User: How does this starting minibinder sit on its target, a DUF2188 domain-containing protein from Enterobacterales?

Target: MFNENFLPPDPDNPGWVIAWGVVKSEKWDLAGVYGNQEDANAKAEEMGDDYQVHFGSHKLGTKDFIWND

Starting design: SKLQRELAEFKRKAAEMGGLEAVKEQLIKIGVSESDSEEIVKEVAKIVKEKDEDKAISSVVKLGKKFNLKLSQAKLLLEMIKTIIAAQ

Backbone model:
Amino acid sequence: MFNENFLPPDPDNPGWVIAWGVVKSEKWDLAGVYGNQEDANAKAEEMGDDYQVHFGSHKLGTKDFIWND
Amino acid sequence: SKLQRELAEFKRKAAEMGGLEAVKEQLIKIGVSESDSEEIVKEVAKIVKEKDEDKAISSVVKLGKKFNLKLSQAKLLLEMIKTIIAAQ
């Protein structure tokens, strides 16, 4: 469970938030969502080389995270 | 919400014309070109056959990048794919 409820809402899509996501695309895993890049970078370093940081939109309560940065 | 309304419209289309054809029509409706929509649907067909929602997420991100989809378009595409997978 991420502390995702305090992230800024996506204005066009209730139930989605704007976040920095820590993701592994191969065997999809969303390790965390964060309000700033520095926290996401720290999490990605903790998780290892398979994880990357992207800025995108996350559906609350799911592992959904979509980006196009 | 706009996403919820577009998804409801997709579901009506899917009942009339089938899931894959409805994906194409809904993509066109929300601003994706017909040619891009046709290419995306070919990839959607592969995604839904695997019935793997995790792969669906990563595939939609790849499609969004390849076809320069807006976040709103990519989010709807993911929801449509999940709807088709759930119906199988």

Advisor: All structures and binding outcomes here are computed, not measured. On binder helix 4, D54 and I57 rest against target W28, while V61 meets target I66 and W67. On helix 5, L71 and L78 also cover target I66, and K75, E79 and K82 form salt bridges with target D10, K59 and D64, respectively. On helix 1, L3 touches target N13 and W16.

User: The first round makes I57L and V60D. I57 touches target W28, K63 and D64, while V60 grazes target I66. Does the variant lose affinity?

Advisor: Yes, predicted affinity falls. L57 loses target K63, and binder V61 loses target I66, although binder K62 gains a salt bridge to target E26. A carboxylate beside hydrophobic I66 may be costly, but either substitution could be responsible. The start remains the template, the best design so far.

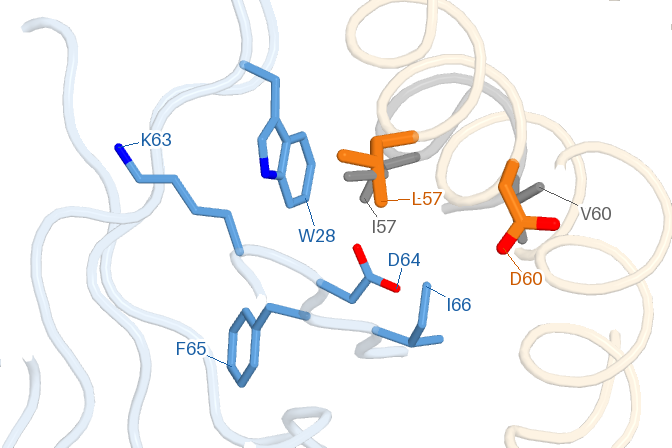
I57L and V60D near target W28, K63, D64 and I66, with old side chains gray, new ones orange and target residues blue. Only one of the repeated predictions is pictured each time, with dashes for its possible hydrogen bonds; a bond that most other predictions lack is treated as absent in the text.

User: Does I57W, at that same spot against target W28, damage the interface?

Advisor: Yes, predicted binding suffers badly. No reliable placement emerges for this binder; the indole may simply be too bulky.

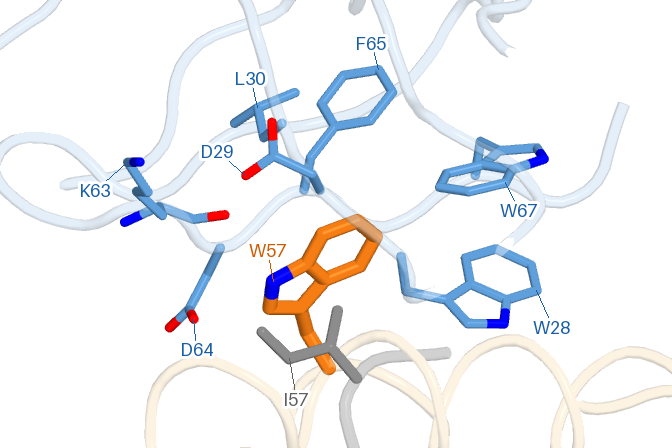
I57W with target W28, K63, D64 and F65.

User: Binder S58 skims target S25 and W28, and binder K65 skims target D69. If I order S58H with K65N, should it bind better or worse than the template?

Advisor: Worse; modelled binding drops. H58 settles against target S25, and N65 hydrogen-bonds to target D69. These added contacts don't explain the decline.

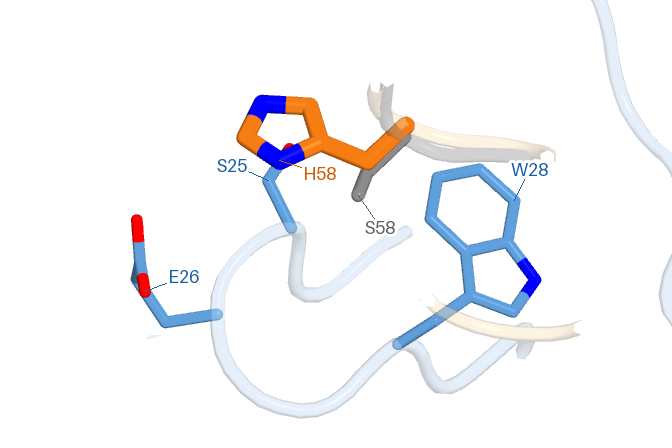
S58H with target S25, E26 and W28.

User: Binder K2 hardly reaches target D12, while L71 lies against target I66, W67 and N68. Does K2R with L71I weaken the interaction?

Advisor: No, the computed interaction tightens, and this becomes the template. R2 still only grazes target D12, I71 keeps just target N68, and binder L78 loses target I66. The contacts don't account for the gain, and neither substitution can take sole credit.

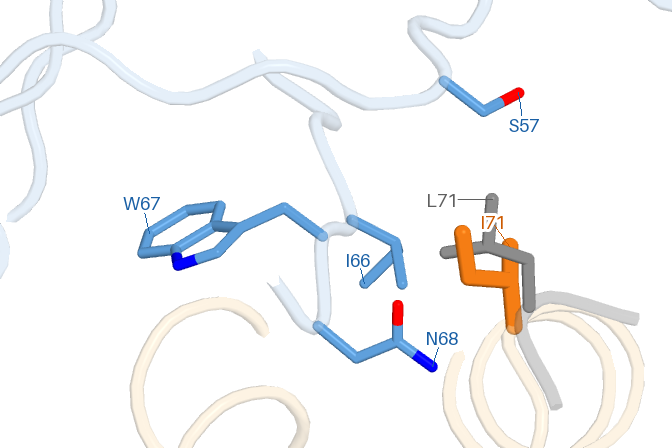
L71I with target I66, W67 and N68.

User: Binder V61 touches target I66 and W67, and I71 touches target N68. Does V61N with I71L tend to improve or spoil binding?

Advisor: It is predicted to improve it greatly. N61 keeps valine's contacts and hydrogen-bonds to the backbone of target F65 and W67. The restored L71 regains target I66 and W67, and binder V60 and L78 also close onto I66. The amide plausibly anchors this loop while hydrophobic side chains gather around it. The template now carries R2 and N61, with leucine back at 71.

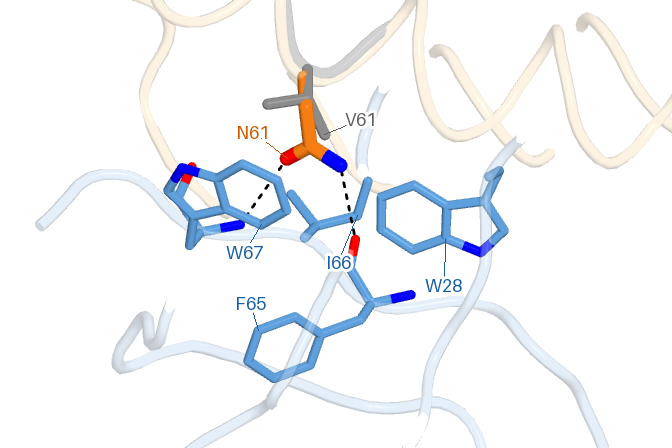
V61N with target F65, I66 and W67.

User: Binder L3 rests on target N13 and W16, and K65 has no lasting target contact. Does L3F with K65Q damage the interface?

Advisor: No, binding is expected to hold about level, so the template stays. F3 keeps target N13 but loses W16, and Q65 brushes target W67. These positions appear peripheral.

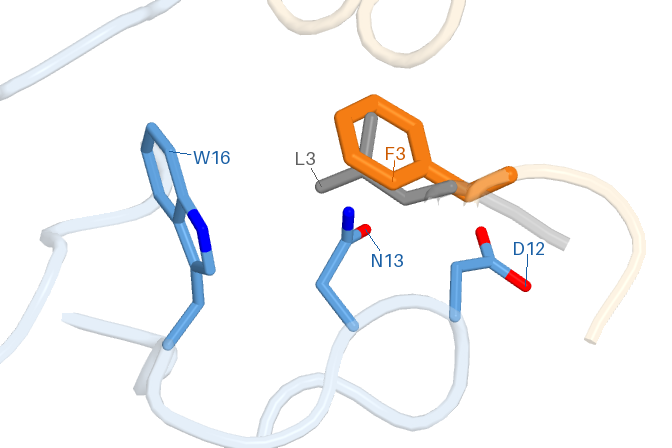
L3F with target D12, N13 and W16.

User: This round pairs I57N with L71R. I57 meets target W28, K63 and D64, and L71 meets target I66, W67 and N68. Is affinity lost?

Advisor: Yes, the predicted loss is large. N57 keeps target W28 and hydrogen-bonds to the backbone of target F65, but R71 retains only target N68, and binder D54 loses its salt bridge to target K63. The new bond probably cannot repay the lost hydrophobic packing.

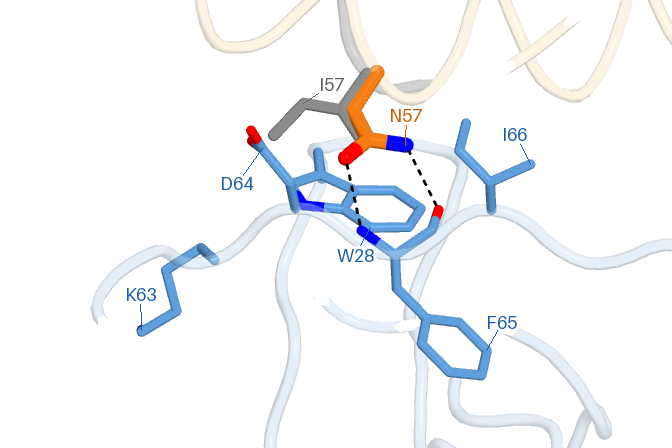
I57N with target W28, K63, D64 and F65.

User: Binder D54 leans on target W28 and pairs with K63. Binder K75 pairs with target D10, hydrogen-bonds to S57, and touches W16 and I66. Does D54W with K75H bind better or worse?

Advisor: Much worse, by prediction. Both salt bridges vanish, though H75 keeps the bond to target S57. Binder L3 also leaves target N13 and W16, and I57 leaves target K63, suggesting that the rings unsettle their neighbors.

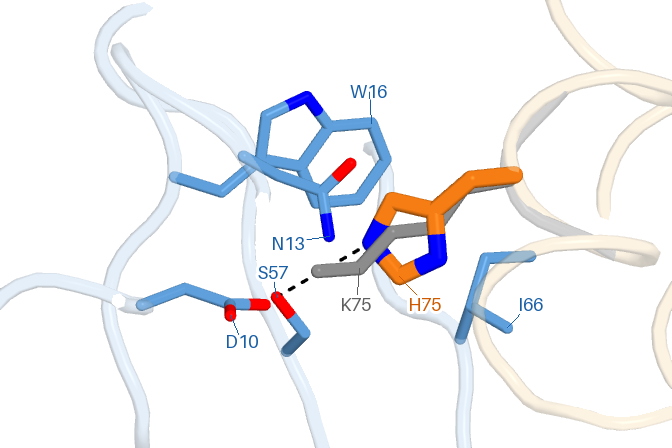
K75H with target D10, N13, W16, S57 and I66.

User: Does L71P, replacing the leucine against target I66, W67 and N68, weaken the interaction?

Advisor: Yes, the modelled interaction weakens. P71 reaches only target N68, and binder V60 and L78 both lose target I66. Proline is shorter and constrains the backbone, which may loosen that whole cluster.

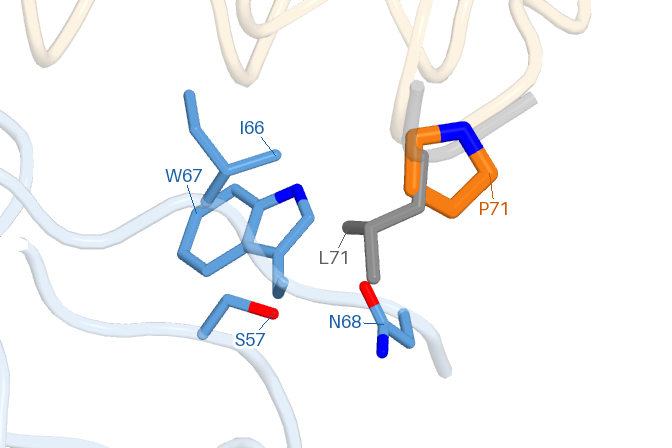
L71P with target I66, W67 and N68.

User: Binder D54 and K82 form salt bridges with target K63 and D64, respectively. Does D54E with K82R improve or spoil binding?

Advisor: It is predicted to spoil it. R82 keeps its bridge, but E54 loses target K63 and merely skims W28. Both charges are conserved, so side-chain length and shape probably matter.

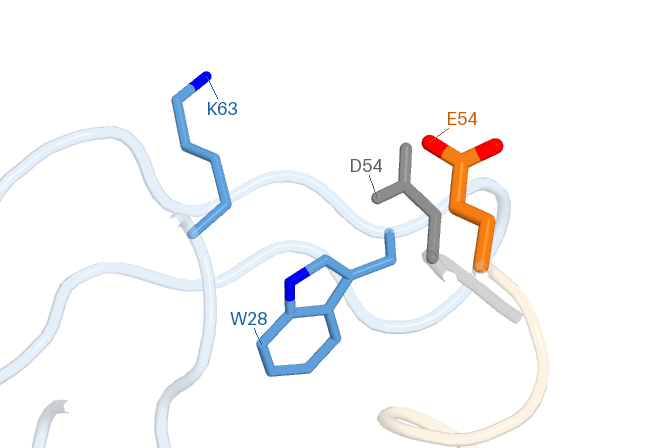
D54E with target W28 and K63.

User: Binder N61 bonds to the backbone of target F65 and W67 and touches I66. Does N61A lose affinity?

Advisor: Yes, computed affinity falls sharply. A61 only rests against target W67, with no hydrogen bonds. As a lone substitution, this supports a central role for asparagine's hold on the loop.

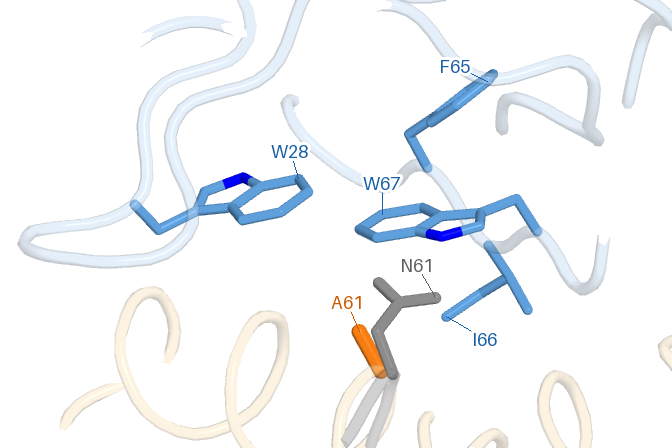
N61A with target F65, I66 and W67.

User: Does N61D, swapping that backbone-bonded amide for a carboxylate, damage the interface?

Advisor: Yes, predicted binding suffers severely. D61 keeps the packing and the bond to target W67 but loses the bond to F65. Asparagine both donates and accepts hydrogen bonds, whereas charged aspartate only accepts, and its charge is probably costly to bury.

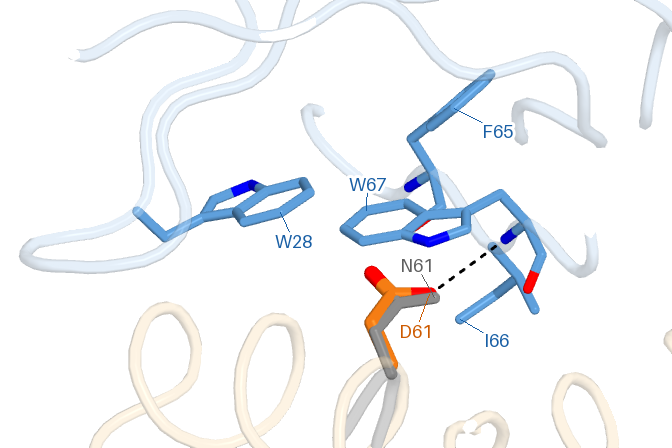
N61D with target F65, I66 and W67.

User: I'm considering D54E with K75F, replacing the binder's partners for target K63 and D10. Does that bind better or worse?

Advisor: Far worse in the model. F75 still lies on target W16 and I66, but both salt bridges and the bond to target S57 disappear, and binder L3 loses target N13 and W16. E54 again only skims target W28, so phenylalanine may not be solely responsible.

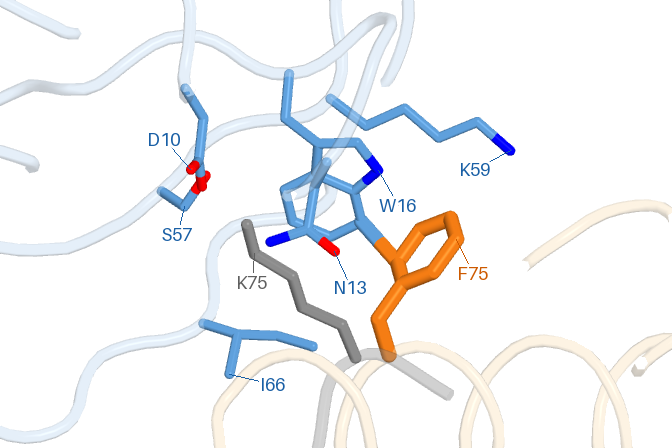
K75F with target D10, W16, S57 and I66.

User: Binder K75 and K82 pair with target D10 and D64. Does K75R with K82R weaken the interaction?

Advisor: Yes, it is predicted to weaken greatly. Both arginines keep those bridges, yet binder L3 loses target W16, while target K63 loses its bridge to binder D54 and its contact with I57. The larger side chains may shift how the binder sits.

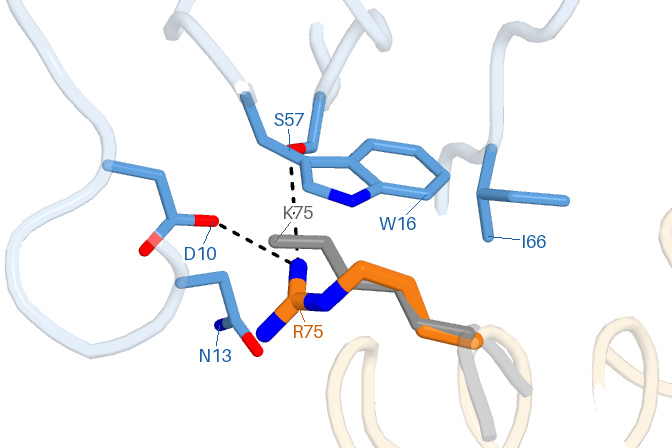
K75R with target D10, N13, W16, S57 and I66.

User: On helix 5, A74 grazes target I66, and L78 touches target D64 and I66. Does A74F with L78R improve or spoil binding?

Advisor: It is expected to spoil it badly. The complex has no dependable arrangement from which to read contacts. Added bulk and charge beside target I66 are plausible causes.

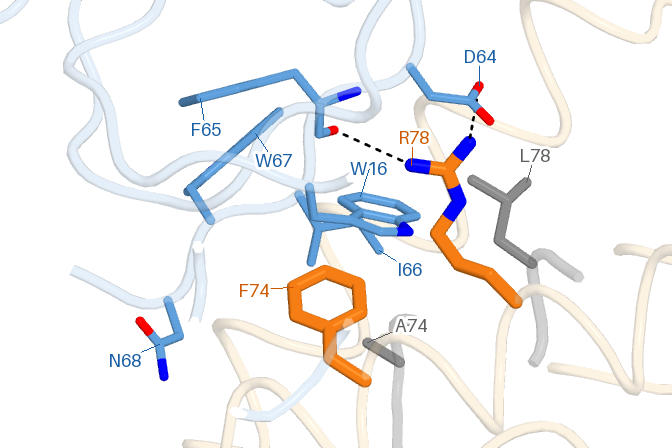
A74F and L78R with target W16, D64 and I66.

User: K75I replaces the lysine that pairs with target D10, bonds to S57, and touches W16 and I66. Does it lose affinity?

Advisor: No, it gains predicted affinity and becomes the template. I75 gives up the salt bridge and hydrogen bond and nestles against target N13, W16 and I66, while binder L3 loses W16. A compact hydrophobic side chain probably suits this patch better than a charge that must shed water.

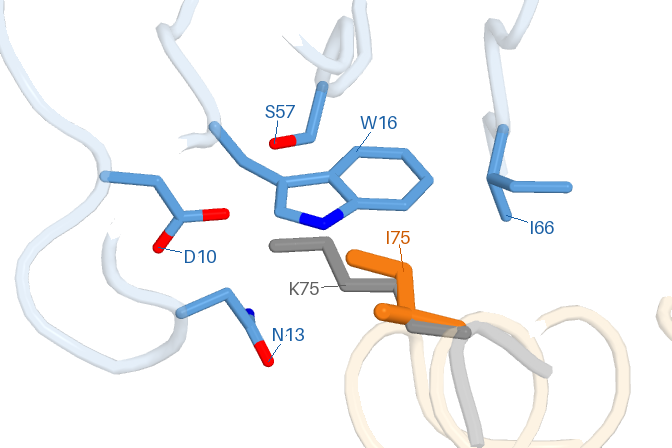
K75I with target D10, N13, W16 and I66.

User: Binder L71 now touches target I66 and W67, and I75 touches target N13, W16 and I66. Does L71R with I75R damage the interface?

Advisor: Yes, computed binding suffers greatly, and the template stays. Both arginines form salt bridges with target D10, but R71 abandons target I66 and W67 for S57. Charge pairing seems a poor trade for hydrophobic cover here.

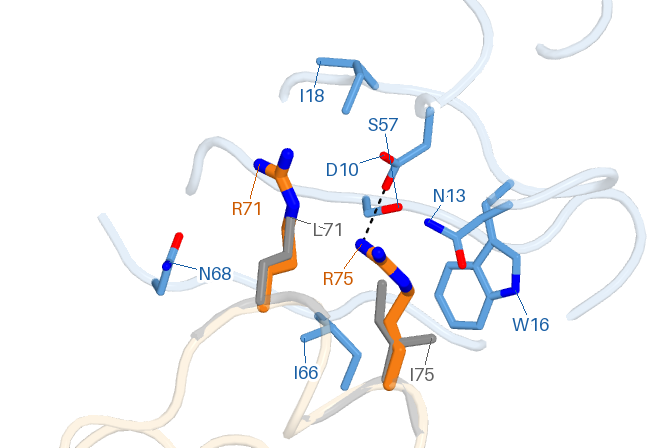
L71R and I75R with target D10, W16, S57 and I66.

User: Which design is best overall, and what does this target want?

Advisor: The best carries K2R, V61N and K75I, and is predicted to bind far better than the start: SRLQRELAEFKRKAAEMGGLEAVKEQLIKIGVSESDSEEIVKEVAKIVKEKDEDKAISSVNKLGKKFNLKLSQAILLLEMIKTIIAAQ

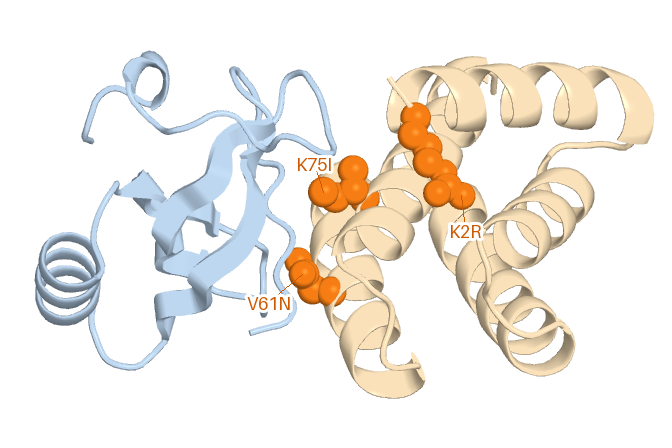
The final complex, with the target pale blue, the binder pale orange, and the K2R, V61N and K75I side chains as orange spheres.

The predictions favor asparagine at binder position 61, bonding to the backbone of target F65 and W67. Around it they favor aliphatic side chains: V60, L71, I75 and L78 surrounding target I66, with I75 also on target W16, and I57 on target W28. The best design keeps D54, E79 and K82 paired with target K63, K59 and D64, though no round isolates their contributions, or that of R2.

The predictions disfavor alanine or aspartate at binder position 61, tryptophan at 57 and proline at 71. Paired substitutions also argue against new charges around target I66, rings at 75 and longer replacements for D54 or K82. Extra salt bridges or hydrogen bonds appear not to pay when they cost hydrophobic packing.